A tryptophan on a strand of the target, with an arginine two positions before it, is the landmark of this binding site. The target is a GIY-YIG domain-containing protein from Gammaproteobacteria, possibly just one domain of it, and the binder is an 86-residue minibinder. Everything said here about structure and binding comes from computed predictions, not measurements.

Target sequence: MTEFTVVDISWSDRIKIHYDPDQQVHGLPEADGFQRTGFYCLYGRHPVYGPDVLLYIGETKMSATGRSFRARLGEHLKGRFWYHANLSVSLGTLEEGQQLTAQAIRAVESVLIAAHKPALNCRHIDCAMPGAEQYLIRNWEFPGALQHECSGYYWR

Starting design: GKEEIRKELEEILEFLSKEIRKLSKEKTELSQSFYRIAFSYEKAGDYEKFFFYMKQGKTKPRAIFYPELQFLYEARSRVRKMLREL

Predicted structure:
Amino acid sequence: MTEFTVVDISWSDRIKIHYDPDQQVHGLPEADGFQRTGFYCLYGRHPVYGPDVLLYIGETKMSATGRSFRARLGEHLKGRFWYHANLSVSLGTLEEGQQLTAQAIRAVESVLIAAHKPALNCRHIDCAMPGAEQYLIRNWEFPGALQHECSGYYWR
Amino acid sequence: GKEEIRKELEEILEFLSKEIRKLSKEKTELSQSFYRIAFSYEKAGDYEKFFFYMKQGKTKPRAIFYPELQFLYEARSRVRKMLREL
């Protein structure tokens, strides 16, 4: 290996996710980022680690299944995460001019998971997926709990 | 009018995105020059120099480029907000 493949991700400011106790559902506010595919970081209250914890990192491919960030987050909110209080999300978009294959997107996701160990992720907690060692990820704008720079090389 | 303001903001947004890409590329080129040196020492089994040049590749380009890149990202975020509120 002679150099990294650099991946730049720009992260949105936090978008608050509202809970409707009467309907027992979380509601997503209108925001431009919800109609795009990319990466997301979910934050909320954790019973052990305290308030405003990085709970989950995920990805969604643009047009691969016809689903958007909004559709993907909606499934999470109905399923695994409905009981967590004070939920918020940050949306990550690849900087213009970057083209990643679906496998590369999964590899980048696995590095983000391995480097930050979100409380509710189940896969890639100990190491990133094979082939992810080539990536150096830079997190820009509003990275929240994410490091500015993390490497798949360390998590091989 | 409103449409003229929208067009001007979209032009500023494009300019900021182009500047971000330019500086990000320059930062990448500098970082990779250090990382290539680091990987060469790793192949030679000199792990002390490997870790030194890995640290240089992380820290030196950031010190040079991060203040301007941070400013450009913040400016782009403000322009995007103005377009949403228009």

The binder's first helix runs past the target's N-terminal residues, including Phe4, and also reaches Arg138 and Tyr153. Its second helix lies against the target's Trp140 and the following loop. Each mutant is built on the best design so far and compared with it.

S24Y scores far below the starting design, and no reliable complex emerges. The binder's Ser24, in the first helix, makes a backbone hydrogen bond to the target's Arg138. Tyrosine has the same backbone, so the likely problem is fitting its large ring.

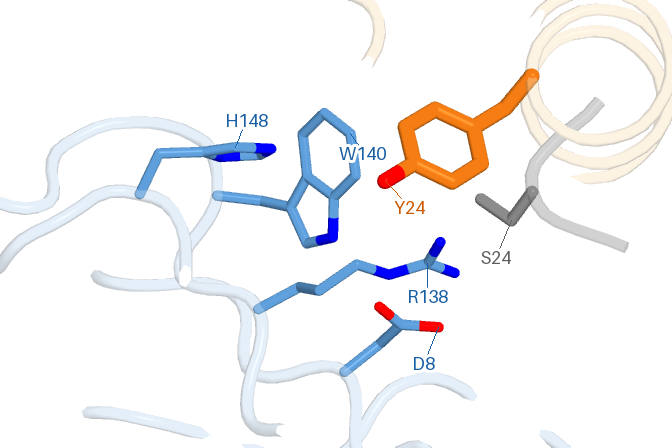
S24Y overlaid on the earlier pose, with the old side chain gray, the new one orange, and target Asp8, Arg138, Trp140 and His148 blue. The close-ups each come from a single predicted structure, whose polar contacts are dashed; the description keeps to bonds found in a majority of the models.

With F50A, predicted affinity is much lower and the binding mode becomes uncertain. Phe50, in the binder's second helix, only grazes the target's Tyr153, which hardly explains the loss. Its ring may support the binder's own fold.

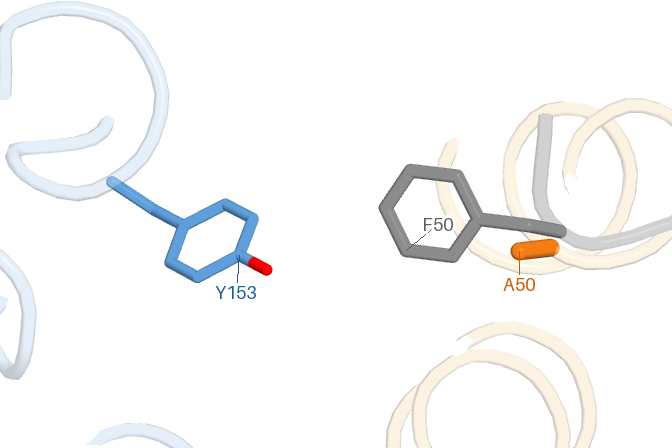
F50A beside target Tyr153.

Y35I+F39M+K43E+K58R makes the modelled interface deteriorate sharply, leaving no dependable pose. The binder's two lysines were marginal contacts, but its Tyr35 lay against target Phe4 and Leu136 and hydrogen-bonded to Glu149, while its Phe39 covered target Met1 through Phe4 and Tyr153. Losing two broad rings is a plausible cause.

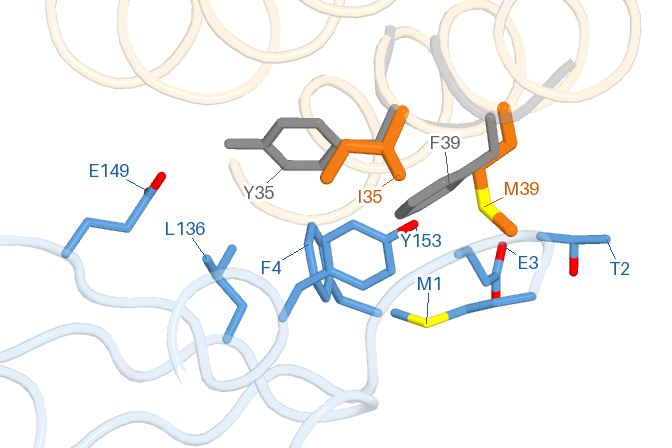
F39M and Y35I overlaid on the earlier pose, near target Phe4, Leu136, Glu149 and Tyr153.

Q32D+E42P+R62F+Y66F also scores far lower, with no settled placement. The binder's Gln32 hydrogen-bonded to the backbone of target Phe4, and its Glu42 to target Tyr153; its Arg62 and Tyr66 touched target His148. Aspartate would bring negative charge near the target's Glu3, and proline can disrupt a helix, so either could be responsible.

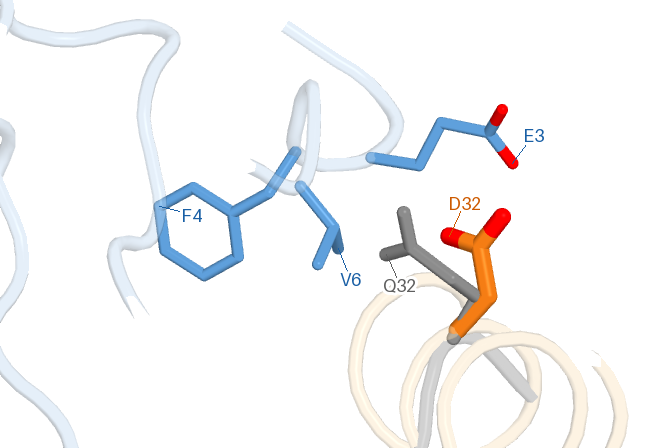
Q32D overlaid on the earlier pose, with target Glu3, Phe4 and Val6.

For E14K+Q32N+R62N, predicted affinity is higher, and this becomes the best design so far. The binder's shorter Asn32 keeps the hydrogen bond to target Phe4's backbone but no longer packs against that residue. Binder position 62 lets go of target His148, and position 14 has no lasting contact either way. Meanwhile the binder's Thr59 engages target Trp140 and Glu149, as its Lys27 loses both and its Tyr35 loses the Glu149 bond. No single swap can be credited.

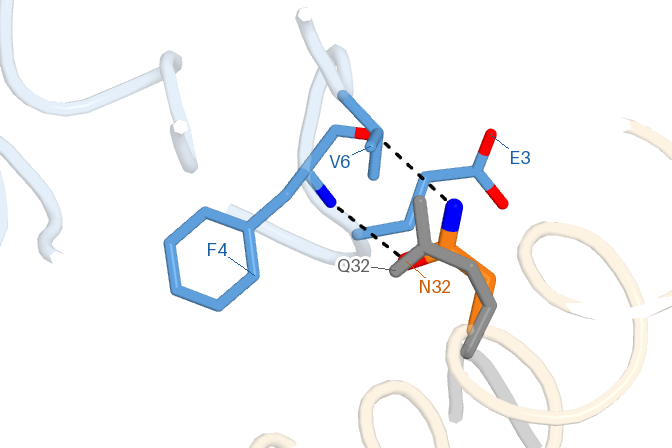
Q32N with target Glu3, Phe4 and Val6.

I20V+T28I+Y73R scores far below this new best and cannot be placed reliably. The binder's Ile20 touched target Glu95, its Thr28 hydrogen-bonded to target Arg138, and its Tyr73 rested on target Ser10, Trp140 and Glu141. Isoleucine lacks threonine's hydroxyl and arginine lacks tyrosine's ring, so both helices may lose support.

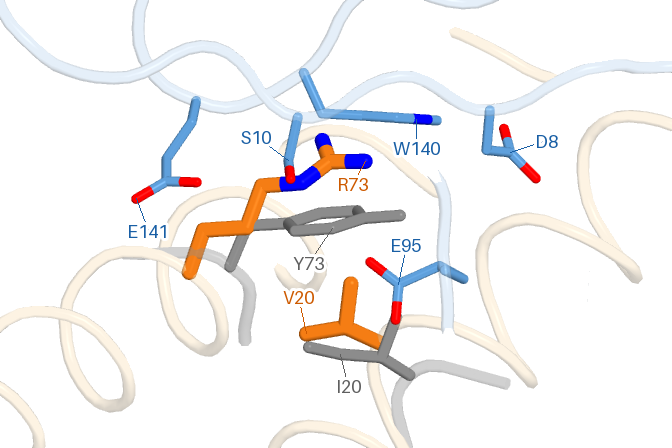
Y73R and I20V overlaid on the earlier pose, near target Ser10, Glu95, Trp140 and Glu141.

The modelled interface deteriorates greatly with F39Y+K43L+T59R, and the pose is uncertain. Binder position 39 keeps a ring, though an added hydroxyl may not suit the target's N-terminal patch. Arginine also displaces the binder's small Thr59, which hydrogen-bonded to target Glu149, while its Lys43 had little contact to lose.

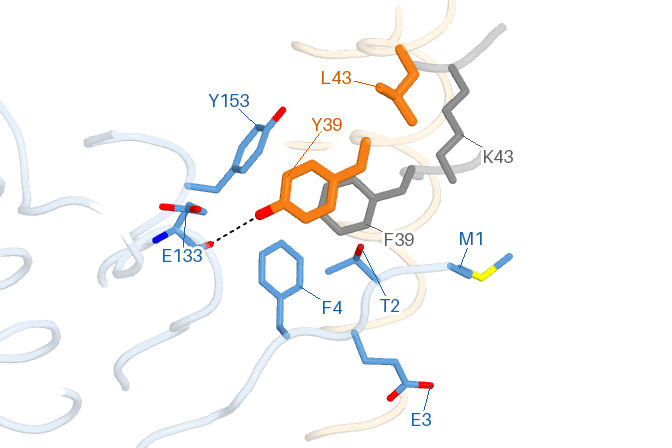
F39Y and K43L near target Met1 through Phe4, Glu133 and Tyr153.

I20N+K27D+F39T gives much lower predicted affinity and no trustworthy complex. The binder's Lys27 only brushed target Arg138, but its nonpolar Ile20 and Phe39 both packed against the target. Their smaller, polar replacements probably cover those surfaces poorly.

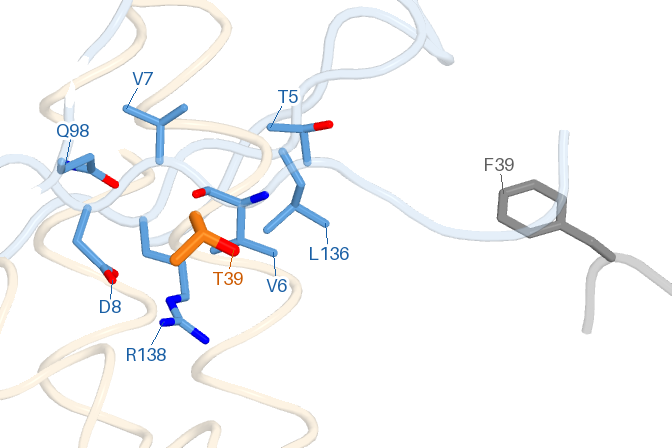
F39T overlaid on the earlier pose, with target residues including Val6, Leu136 and Arg138.

K27Q scores above the best design so far and is carried forward. In the binder's first helix, both lysine and glutamine make only glancing contact with target Arg138. Removing a positive charge beside that arginine plausibly eases repulsion. Elsewhere, binder Glu42 gains packing on target Tyr153, while binder Gln70 leaves target Trp140.

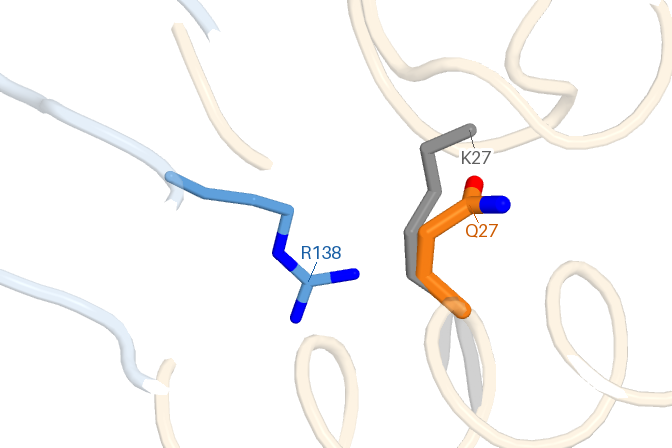
K27Q beside target Arg138.

With E42R+T59V+Y73V, predicted affinity is far lower and the binder finds no convincing position. The swaps alter three binder contacts at once: Glu42 with target Tyr153, Thr59 with target Glu149, and Tyr73 with target Trp140. Valine supplies neither a hydroxyl nor a flat ring, which may contribute.

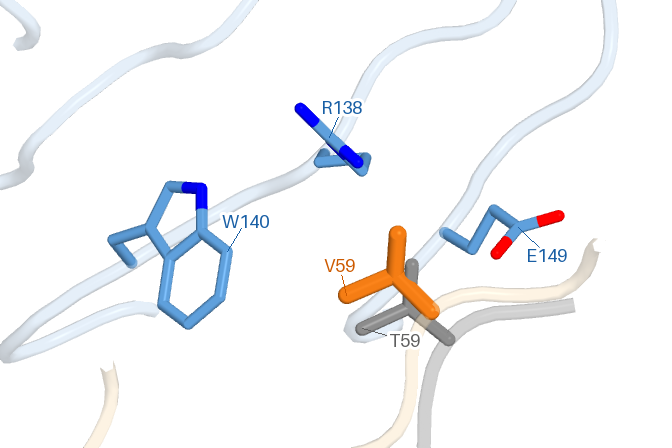
T59V with target Arg138, Trp140 and Glu149.

The modelled interface improves with L13I+Y66L+E74R+M82E, now the best design so far. The binder's Leu66 packs against target Trp140, as tyrosine did, and also reaches His148. Binder position 74 had no stable contact, but as arginine it hydrogen-bonds to the backbone of target Glu141 and lies against Phe142. A long, positive side chain seems suited to that acidic loop, though its effect is not isolated. Binder positions 13 and 82 stay clear of the target. The binder's Gln70 returns to target Trp140, and its Thr59 loses the bonds to target Glu149, so those appear dispensable.

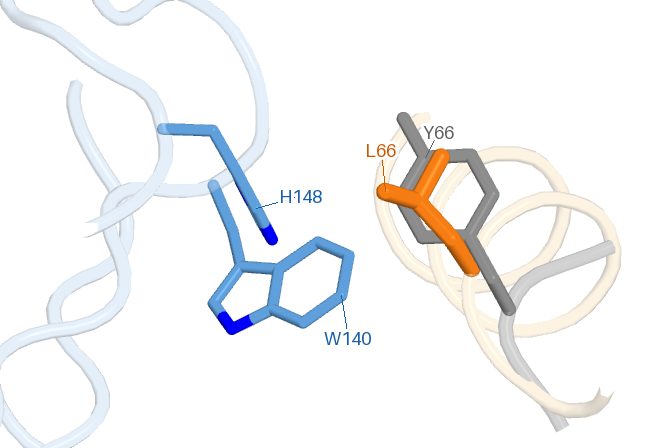
Y66L with target Trp140 and His148.

E42Q+L66I+L69R scores about the same and is not kept. The binder's Gln42 still hydrogen-bonds to target Tyr153, and its Ile66 holds target Trp140 but loses His148. Its Arg69 stays on Trp140, as leucine did, and adds a salt bridge to target Asp8, but sits near the positive Arg138. That target arginine also loses its hydrogen bonds to binder Ser24 and Thr28 while gaining one to binder Ser31. Gains and losses may cancel.

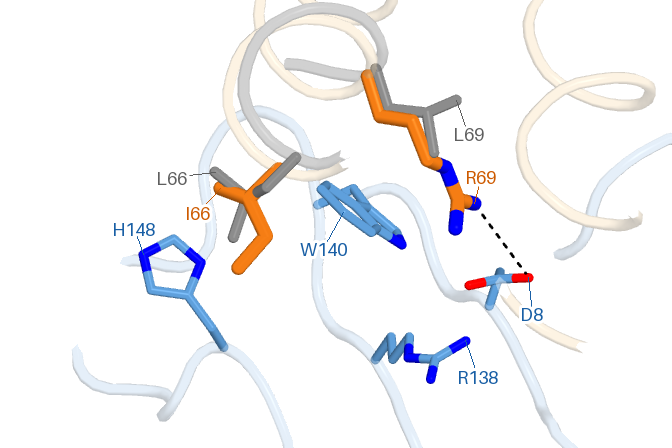
L69R and L66I among target Asp8, Arg138, Trp140 and His148.

F39E+F50L+S77D brings a steep drop in predicted affinity, with no credible pose. The binder loses two rings that touched target Tyr153, along with Ser77, a hydrogen-bond partner of target Glu141. The new negative charges, near the target's Glu3 and Glu141, would probably be repelled.

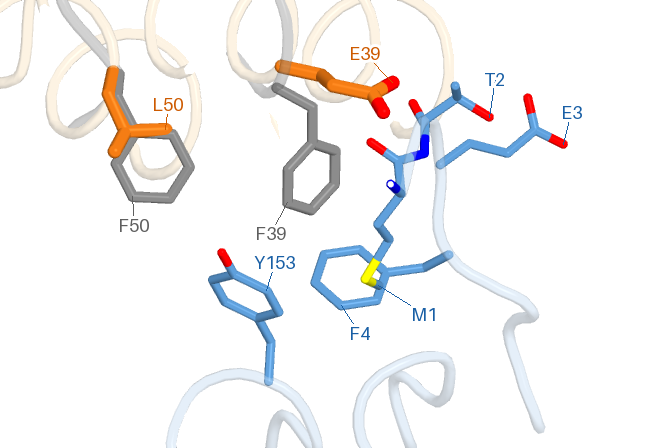
F39E and F50L overlaid on the earlier pose, with target Met1 through Phe4 and Tyr153.

F39G+L66Q+L69I+R76K scores far below the best design so far. The binder's Gln66 and Ile69 still touch target Trp140, though position 66 loses His148, and its Lys76 preserves the salt bridge to target Glu95. Binder Gly39, however, merely skims target Thr2 where phenylalanine covered the N-terminal patch. That missing ring is the likeliest cause.

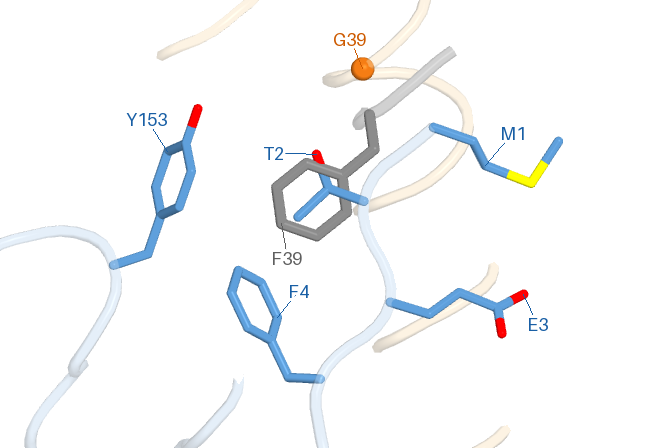
F39G with target Met1 through Phe4 and Tyr153.

N62I leaves predicted affinity essentially unchanged and is set aside. In the binder's second helix, isoleucine packs against target His148, which asparagine scarcely reached. Binder Tyr35 and Lys58 lose contact with target Leu136 and Glu149 respectively, perhaps offsetting the gain.

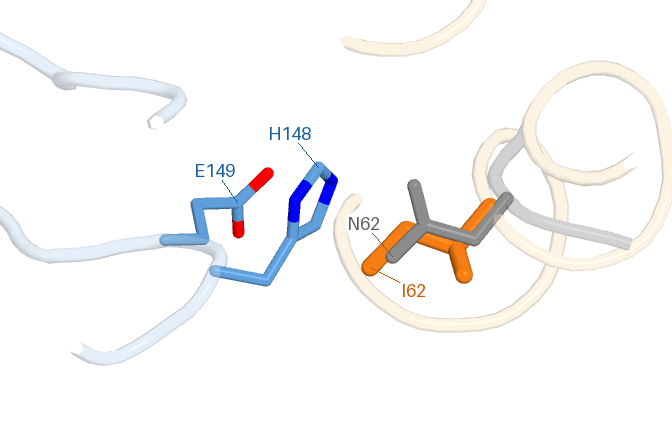
N62I near target His148 and Glu149.

Under R21E+N32D+Y73D, the modelled interface deteriorates severely and its geometry is unresolved. Each swap puts an acid near target acids: binder position 21 by Glu95 and Glu96, position 32 by Glu3, and position 73 by Glu141. Repulsion is a reasonable inference, alongside the loss of the tyrosine ring from target Trp140.

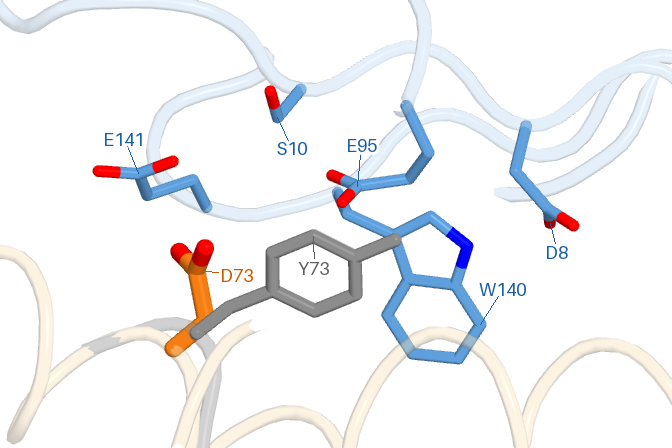
Y73D overlaid on the earlier pose, near target Asp8, Glu95, Trp140 and Glu141.

S17Y scores level with the best design so far and is not adopted. Ser17, in the binder's first helix, has no persistent target contact, and tyrosine just reaches target Glu96. A few contacts appear along the second helix without a net benefit.

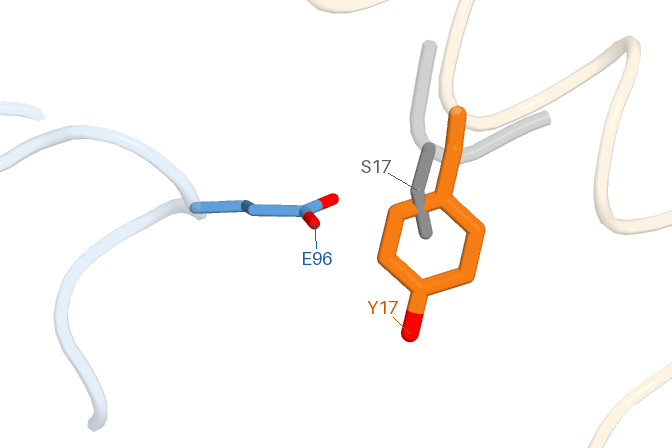
S17Y beside target Glu96.

The best design overall combines E14K+Q32N+R62N, K27Q and L13I+Y66L+E74R+M82E. It scores far above the start, and its interface is predicted with confidence.

Final design: GKEEIRKELEEIIKFLSKEIRKLSKEQTELSNSFYRIAFSYEKAGDYEKFFFYMKQGKTKPNAIFLPELQFLYRARSRVRKELREL

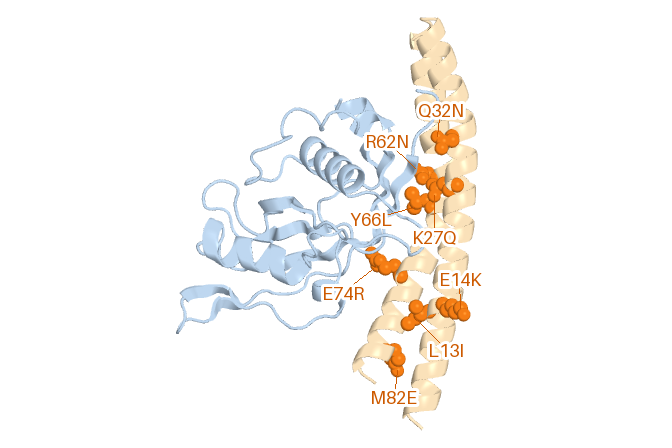
The whole final complex, with the target pale blue, the binder pale orange and side chains that differ from the start as orange spheres.

The predictions favor a binder that covers two patches. Around the target's Phe4 and Tyr153, they favor rings at binder positions 35, 39 and 50, with Met54 alongside. Every mutant replacing Phe39 scores far lower, although each carries other swaps too. Around the target's Trp140, they favor Tyr73 and leucines at binder positions 66 and 69, where some substitution is tolerated.

Polar contacts complete the modelled interface. Near the target's Arg138, the binder does best with small Ser24, hydroxyl-bearing Thr28 and neutral Gln27. An amide at binder position 32 bonds to the backbone of target Phe4, and binder Glu42 bonds to target Tyr153. Arginines at binder positions 36, 74 and 76 meet target Glu3, the Glu141 backbone and Glu95, respectively. The predictions argue against bulk at binder position 24, trimming Phe50 and, less directly, placing acids opposite the target's glutamates. Larger side chains at binder positions 17 and 62 bring no predicted gain.